The target is a hemerythrin-like domain-containing protein from an Acidobacteriota bacterium: MPTGTTDRQLLERLAVAHDGLRRRIEWLAASPPPAAVLDIGAAVVFHGVLEEHWLHASDTLLEPATVTQLAIEHARLADDLDLLGSLYDSHPDSPDLGPLADALLTRLRAHITRDDRVFYQSIPRLRGTPVRRSCSTG

The starting binder was an antibody Fv: VH: QVQLQQPGAELVKPGASVKLSCKASGYTDDNYWIHWVKQRPGRGLEWIGRIHMKYGVSKYNEKFKSKATLTVDKPSSTAYMQLSSLTSEDSAVYYCARLVFGPTTARYYWGQGTTLTVSS VL: QAVVTQESALTTSPGETVTLTCRSSTGAVTAVLLLNWVQEKPDHLFTGLIGGASKRVPGVPARFSGSLIGDKAALTITGAQTEDEAIYFCALYVKNTIVFGGGTKLTVL

Predicted complex (target, then binder):
Amino acid sequence: MPTGTTDRQLLERLAVAHDGLRRRIEWLAASPPPAAVLDIGAAVVFHGVLEEHWLHASDTLLEPATVTQLAIEHARLADDLDLLGSLYDSHPDSPDLGPLADALLTRLRAHITRDDRVFYQSIPRLRGTPVRRSCSTG
Amino acid sequence: QVQLQQPGAELVKPGASVKLSCKASGYTDDNYWIHWVKQRPGRGLEWIGRIHMKYGVSKYNEKFKSKATLTVDKPSSTAYMQLSSLTSEDSAVYYCARLVFGPTTARYYWGQGTTLTVSS
Amino acid sequence: QAVVTQESALTTSPGETVTLTCRSSTGAVTAVLLLNWVQEKPDHLFTGLIGGASKRVPGVPARFSGSLIGDKAALTITGAQTEDEAIYFCALYVKNTIVFGGGTKLTVL
Repeated sequence: MPTGTTDRQLLERLAVAHDGLRRRIEWLAASPPPAAVLDIGAAVVFHGVLEEHWLHASDTLLEPATVTQLAIEHARLADDLDLLGSLYDSHPDSPDLGPLADALLTRLRAHITRDDRVFYQSIPRLRGTPVRRSCSTG
Repeated sequence: QVQLQQPGAELVKPGASVKLSCKASGYTDDNYWIHWVKQRPGRGLEWIGRIHMKYGVSKYNEKFKSKATLTVDKPSSTAYMQLSSLTSEDSAVYYCARLVFGPTTARYYWGQGTTLTVSS
Repeated sequence: QAVVTQESALTTSPGETVTLTCRSSTGAVTAVLLLNWVQEKPDHLFTGLIGGASKRVPGVPARFSGSLIGDKAALTITGAQTEDEAIYFCALYVKNTIVFGGGTKLTVL
């Protein structure tokens, strides 16, 4: 099991990034405009990259199948954002934009829900640190 | 049953253009990307770009932006790559492929490739 | 932009275990979101082997396994067979672009 300052620093940065992304997603309407979904796209991709980096740099308590599922979800979301962005740029009046944005957001919300339940519940609690139950962001 | 069909060979003259085809069959929907890959003799693989079969949007490797144009004919489920201003450097085997990145549906279907010869 | 580096050639014998590696020129783990391993046999016959770093494509023999080790991807063939003689490519899928390695020619003798 990896121990040390580098693992703790990376985990803290991941937690901050994840909480920020979760709050932005929670404030969106149920069917937000495609531009609002694209606006958070950079944060979605960054979250995935940072989480994958942490998962590969340390031993986690997560089952290997769960780690693999998270990686698949990150890749699919990145593809969905690229598709939505490409269509938005080339055909901003396309009737397909709404359904694509809705489908993407559904998958994103499902991913964040899984992340909250499995990822953060499975990470060993820091010794001497009180348990943080809900997102708190700086 | 899923197949990507490409013509085996094309012979063209320098300066011309060519349109290479990739016909998809055996798919139940059109919600996927088709990728194009170049292989020169004795060399590795170069990714050219990809096009979405349903929406027709495309993305290119910067090295190929002025050389290749990707299109799709939705009724025939056929992707096309047009190569312009051909030179001997364009002589290569060109593959189309469906690359699906995921453990439960990780299916990598490659066409057999079209050998393009640019010769005077 | 990233250059993906593989061993140019490796030789093994039937029954031996051989490991092929794949590394990005950046060395950064964040440049590797997805990894694929593809086998090329004579007459340009390309077959996908591994997706999502470690998942075998349906129909791929169990002797093929993929993993991530430090800053490298690895393809391991446990109990190599003569039919495994081929060229093996890895690919990085970064921001919807694919960068292939130069390929490893595996000889089984």

H: and L: mark heavy and light chain residues, and target residues have no prefix. Numbering is sequential along each chain. All structures and binding effects here were predicted, not measured.

The site was largely helical. H:Arg50 and H:Lys59 faced an acidic patch formed by Asp79 and Asp82, while H:Trp33, H:His52, H:Tyr55 and H:Val57 covered a greasier surface around Leu83, Leu87 and Leu100. The light chain reached Val49, His53 and His56.

## Mutant 1: H:Arg50 and L:Leu34

Leucine went in place of H:Arg50, which salt-bridged Asp79 and Asp82, and valine in place of L:Leu34, which had no consistent contact. Predicted binding was a large regression from the starting design. No reliable pose emerged. Lost charge pairing is a plausible cause, though the changes came together.

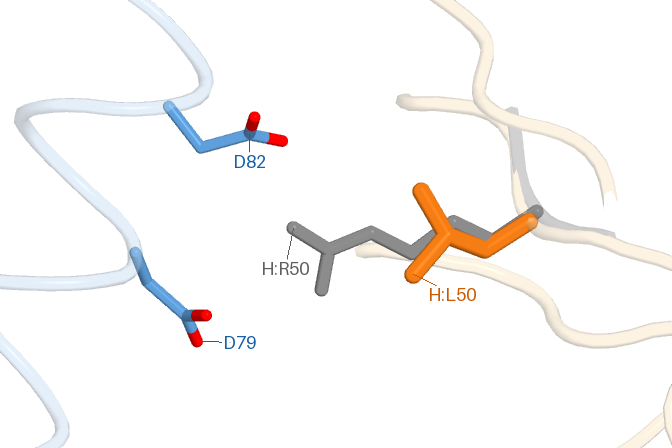
Leucine in place of H:Arg50, overlaid on the earlier pose, with the old side chain gray, the new one orange, and target residues Asp79 and Asp82 blue. Only one of the repeated predictions is pictured each time, with dashes for its possible hydrogen bonds; a bond that most other predictions lack is treated as absent in the text.

## Mutant 2: H:Arg50 and H:Lys59

This mutant had methionine in place of H:Arg50, the partner of Asp79 and Asp82, and glycine in place of H:Lys59, which also bridged Asp82. Its modelled association was strongly disfavored relative to the start. The binder could not be placed with confidence, perhaps because the acidic patch had lost its countercharges.

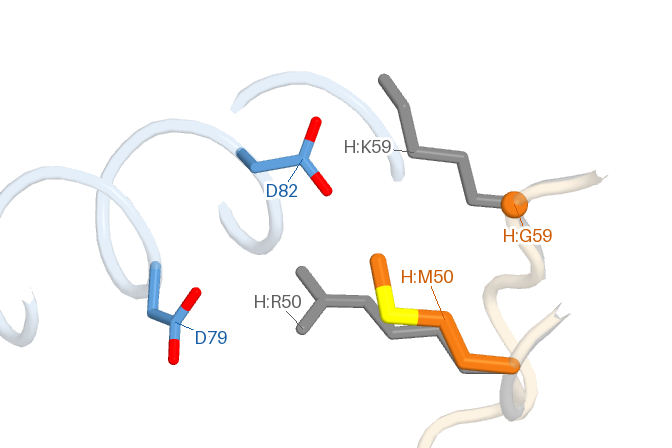
Methionine in place of H:Arg50 and glycine in place of H:Lys59, overlaid on the earlier pose beside Asp79 and Asp82.

## Mutant 3: H:Tyr55

Consider isoleucine in place of H:Tyr55, which lay against Leu83, Asp96 and Leu100. It hurt predicted binding badly and left the pose uncertain. A shorter, branched side chain probably could not span the surface the ring had covered.

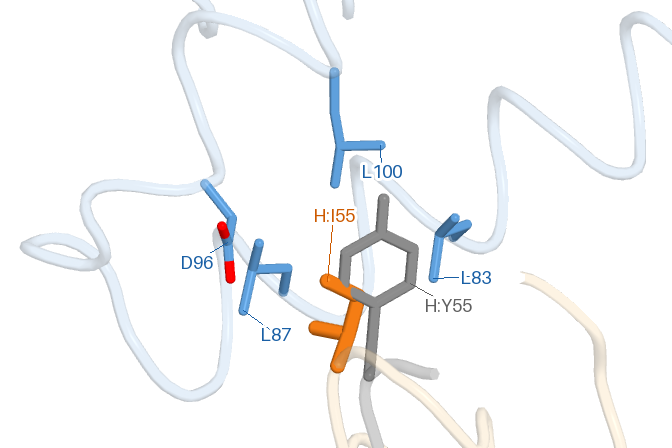
Isoleucine in place of H:Tyr55, with Leu83, Leu87, Asp96 and Leu100.

## Mutant 4: H:Arg50

With tyrosine in place of H:Arg50, which paired with Asp79 and Asp82, the binder was expected to bind far worse. No dependable pose appeared. Tyrosine can donate a hydrogen bond, but this position seemed to need a positive charge.

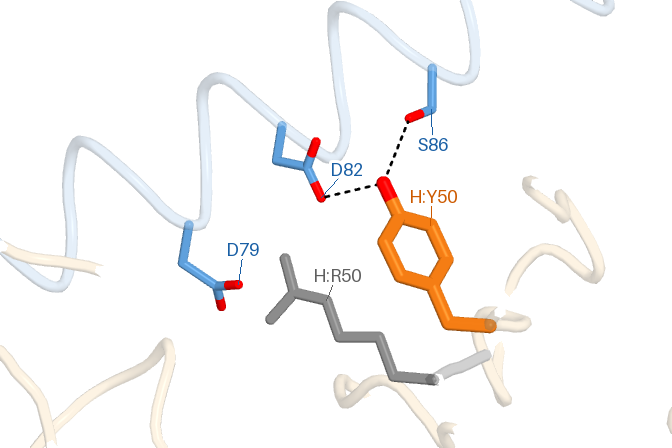
Tyrosine in place of H:Arg50, near Asp79, Asp82 and Ser86.

## Mutant 5: L:Leu34

Isoleucine went in place of L:Leu34, which had no lasting contact with the target. The prediction was essentially no change from the start, which remained the current lead. Isoleucine also failed to engage the target, so the swap probably had little to act on.

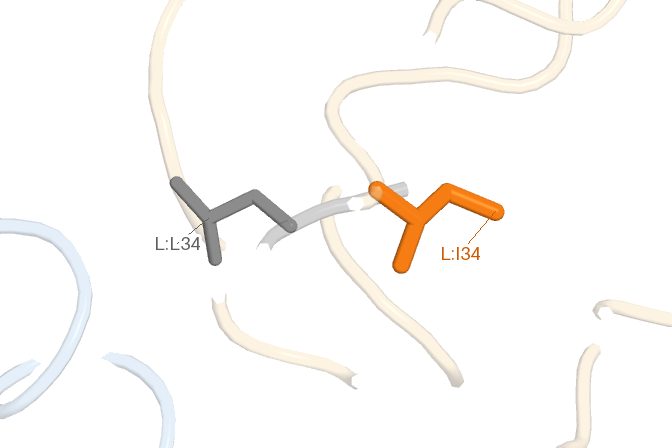
Isoleucine in place of L:Leu34, with the old binder overlaid on the new pose and no target residue near enough to draw.

## Mutant 6: H:Arg50

For the binder carrying lysine in place of H:Arg50, the bridge to Asp79 and Asp82, modelled association was favored over the start, and it became the current lead.

Lysine kept those salt bridges. The pose shifted, bringing H:Trp33 against Asp82 and H:Phe101 against Arg76. A slimmer cation may have let the neighboring loops settle more closely while still satisfying the acids.

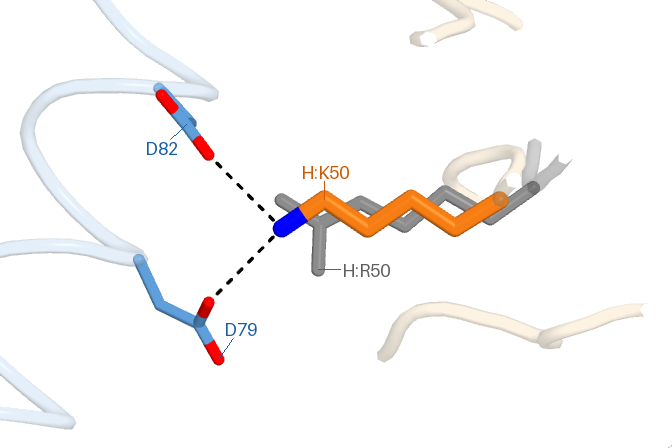
Lysine in place of H:Arg50, with Asp79 and Asp82.

## Mutant 7: H:Trp33 and H:Pro103

Take tyrosine in place of both H:Trp33, which rested on Asp82 and Leu83, and H:Pro103, which grazed Gln69 and Ile72. The pair hurt predicted binding severely.

H:Tyr33 only brushed Asp82 and Leu83, and H:Tyr103 made no stable contact. The pose moved, costing the H:Lys50 bridge to Asp79 and the packing of H:Lys59 against Asp82. Losing the broad indole ring may have mattered, but that change was not isolated.

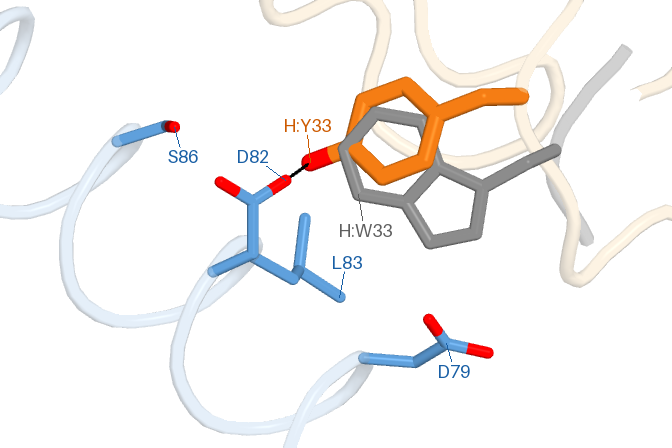
Tyrosine in place of H:Trp33, with Asp79, Asp82, Leu83 and Ser86.

## Mutant 8: H:Thr104 and L:Ala28

With arginine in place of H:Thr104, which skimmed Thr68 and Ile72, and valine in place of L:Ala28, which sat against His56, the binder was expected to bind about equally well. Arginine merely grazed Ala65, Thr68 and Ile72, and valine stayed on His56. The extra bulk apparently added little, and neither change was kept.

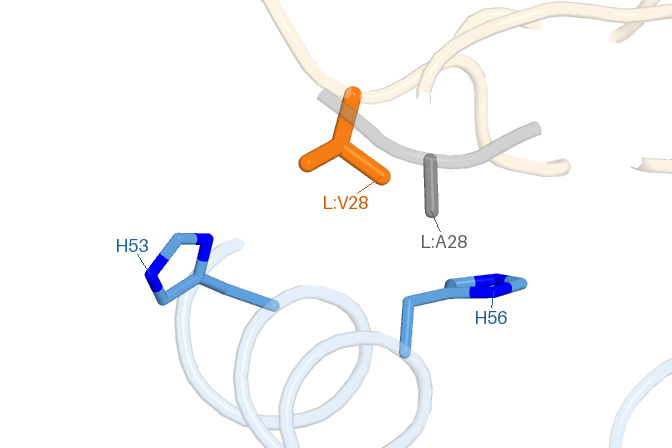
Valine in place of L:Ala28, near His53 and His56.

## Mutant 9: H:Val57

Phenylalanine went in place of H:Val57, which touched Ser86 and Leu87. Computed binding was a regression from the current lead.

The ring kept those contacts and added Leu83, while in a shifted pose H:Tyr55 reached Leu87 and hydrogen-bonded to Asp96. These gains do not explain the decline, though the bulkier ring may have strained the fit.

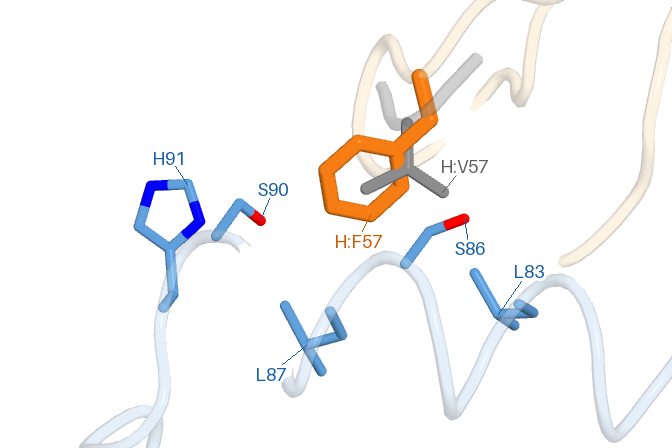
Phenylalanine in place of H:Val57, with Leu83, Ser86, Leu87, Ser90 and His91.

## Mutant 10: H:Ala106 and L:Asn96

This mutant had threonine in place of H:Ala106, which lacked a regular contact, and serine in place of L:Asn96. The asparagine had packed against Ala78 and Asp82, hydrogen-bonding to Asp82 and the backbone of Ala78 and Asp79. Predicted association was favored over the current lead, and both changes were carried forward.

Serine nestled against Ala78, Asp79 and Asp82 and hydrogen-bonded to Asp79, while threonine just reached Ile72. H:Trp33 gained packing with Asp79 and L:Thr30 with His53, although H:Lys50 lost its Asp79 bridge. A compact hydroxyl may suit the acidic patch, but neither change can take the credit alone.

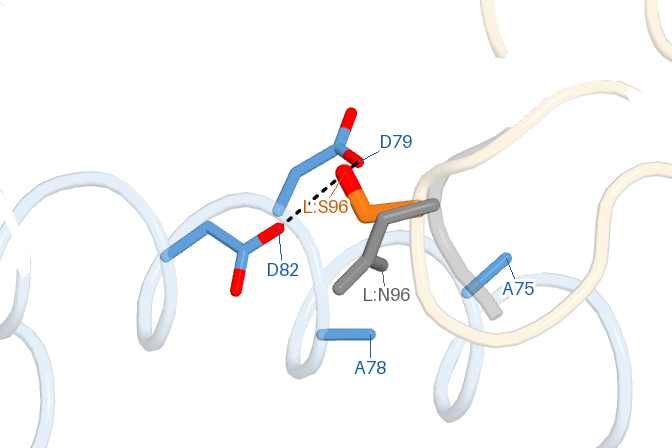
Serine in place of L:Asn96, with Ala75, Ala78, Asp79 and Asp82.

## Mutant 11: H:Val57

Now consider phenylalanine in place of H:Val57 on the updated lead, where valine still met Ser86 and Leu87. It hurt predicted binding again.

The ring added Leu83 and H:Tyr55 made the same gains as before, but H:Trp33 and L:Ser96 lost packing with Asp79, and L:Leu33 with Thr68. Local bulk seemed to come at the expense of fit elsewhere.

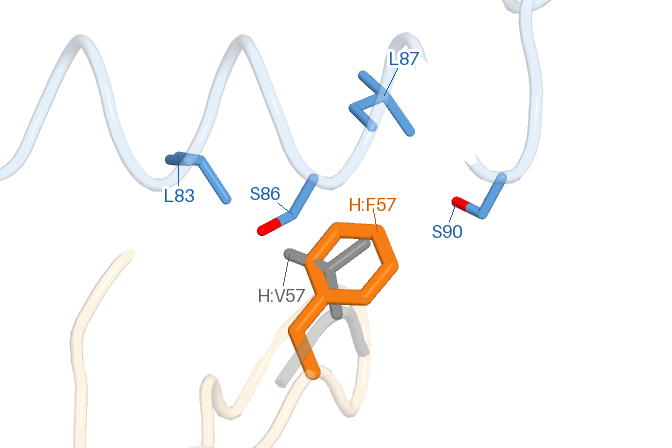
Phenylalanine in place of H:Val57, beside Leu83, Ser86, Leu87 and Ser90.

## Mutant 12: H:Thr104 and L:Leu33

Aspartate went in place of H:Thr104, which brushed Thr68 and Ile72, and glycine in place of L:Leu33, which covered Val67, Thr68 and Ala71. So changed, the binder was expected to bind about as well, and the current lead stood.

Aspartate kept the same faint contacts, and glycine only grazed Thr68. L:Thr30 left His53, but L:Leu34 picked up Ala71, possibly offsetting the lost packing.

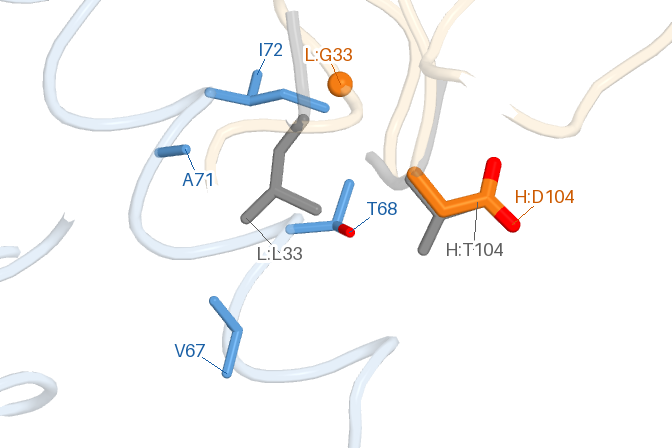
Glycine in place of L:Leu33 and aspartate in place of H:Thr104, with Val67, Thr68, Ala71 and Ile72.

## Mutant 13: H:Lys50

Arginine went back in place of H:Lys50, which lay against Asp82 and salt-bridged it. The prediction was a large regression from the current lead.

Arginine bridged Asp79 as well as Asp82, but the pose shifted. H:Trp33 traded packing against Asp79 for a hydrogen bond, H:Phe101 came off Ile72, and L:Leu33 came off Val67. Charge alone seemed insufficient, with the larger guanidinium group probably disturbing the surrounding fit.

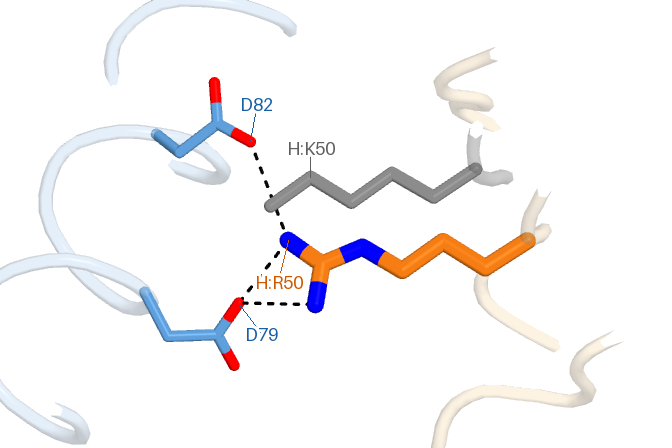
Arginine in place of H:Lys50, with Asp79 and Asp82.

## Mutant 14: H:Pro103

For the binder carrying tyrosine in place of H:Pro103, which lightly touched Gln69 and Ile72, modelled association was on par with the current lead, and the change was not kept. Tyrosine packed against Gln69 and hydrogen-bonded to it, while L:Leu33 lost Val67, perhaps an even trade. This casts suspicion on the H:Trp33 change in mutant 7, although the backgrounds differed.

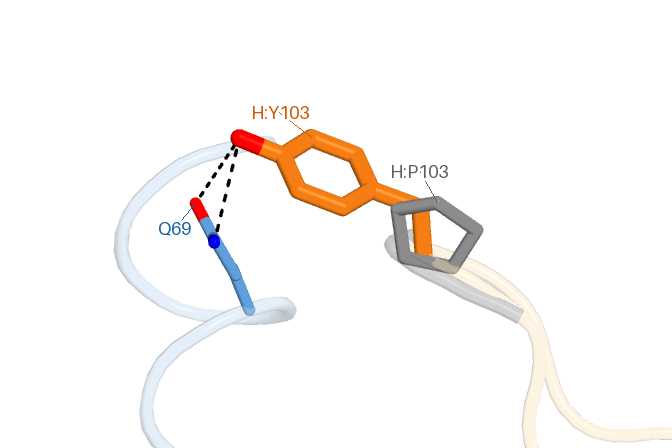
Tyrosine in place of H:Pro103, beside Gln69.

## Mutant 15: H:Pro103 and L:Ala31

Take tyrosine in place of H:Pro103, which skimmed Gln69 and Ile72, together with serine in place of L:Ala31, which grazed Glu52. The combination hurt predicted binding.

Tyrosine now only brushed Thr68, Gln69 and Ile72, and serine stayed marginally on Glu52. Since tyrosine alone was neutral, the serine or the pairing was probably responsible, though these slight contacts do not show how.

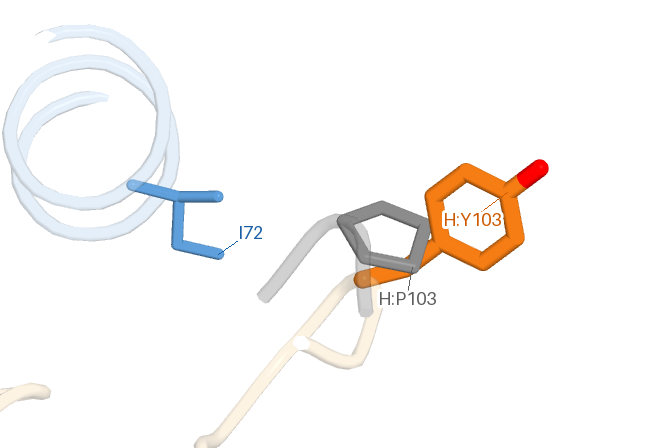
Tyrosine in place of H:Pro103, near Ile72.

## Mutant 16: L:Ala28

With glutamine in place of L:Ala28, by then only just touching His56, the binder was expected to bind about equally well, and the current lead was retained. Glutamine found no consistent partner, while L:Thr30 lost His53 and L:Leu33 lost Thr68, suggesting that these contacts contributed little.

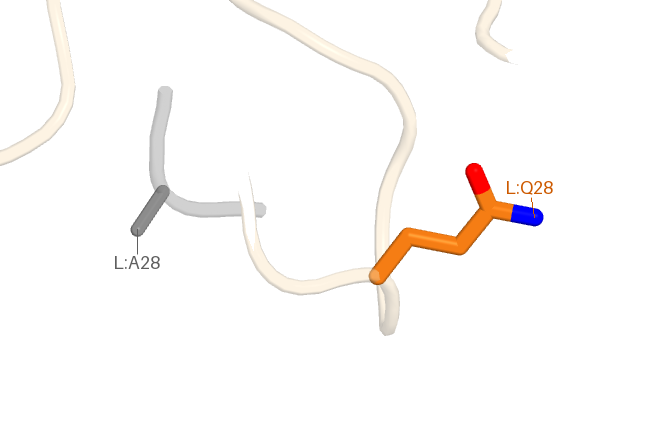
Glutamine in place of L:Ala28, with the old binder overlaid on the new pose and no target residue near enough to draw.

## The final design

The best design was mutant 10, with lysine in place of H:Arg50, threonine in place of H:Ala106 and serine in place of L:Asn96. It had a confidently modelled interface and was predicted to bind far better than the start.

Its sequence was: VH: QVQLQQPGAELVKPGASVKLSCKASGYTDDNYWIHWVKQRPGRGLEWIGKIHMKYGVSKYNEKFKSKATLTVDKPSSTAYMQLSSLTSEDSAVYYCARLVFGPTTTRYYWGQGTTLTVSS VL: QAVVTQESALTTSPGETVTLTCRSSTGAVTAVLLLNWVQEKPDHLFTGLIGGASKRVPGVPARFSGSLIGDKAALTITGAQTEDEAIYFCALYVKSTIVFGGGTKLTVL

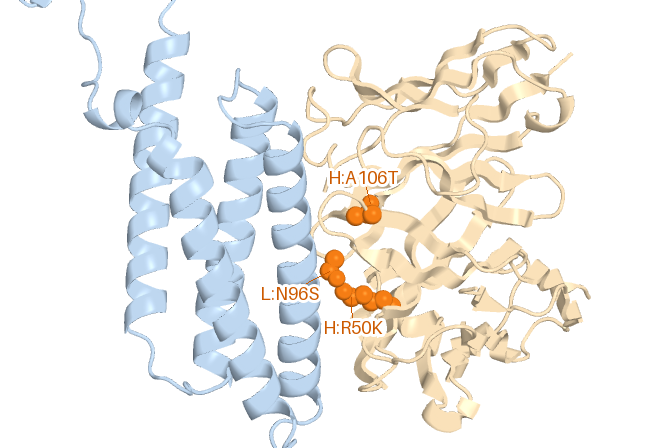
The final complex, with the target pale blue, the binder pale orange and the changed side chains as orange spheres.

At the acidic patch, the predictions favor lysine at H:50, joining H:Lys59 on Asp82, while L:Tyr93 and L:Ser96 hydrogen-bond to Asp79. The serine was only tested together with H:Thr106. On the leucine-rich surface, they favor an aromatic H:Tyr55, a compact H:Val57 and probably the large ring of H:Trp33. H:Phe101 and L:Leu34 add nonpolar packing against Ile72 and Ala75.

The predictions argue against neutral residues or arginine at H:50, isoleucine at H:55 and phenylalanine at H:57, whereas H:104 and L:28 appear tolerant. Above all, they disfavor bulk that gains a local contact while disturbing the wider fit.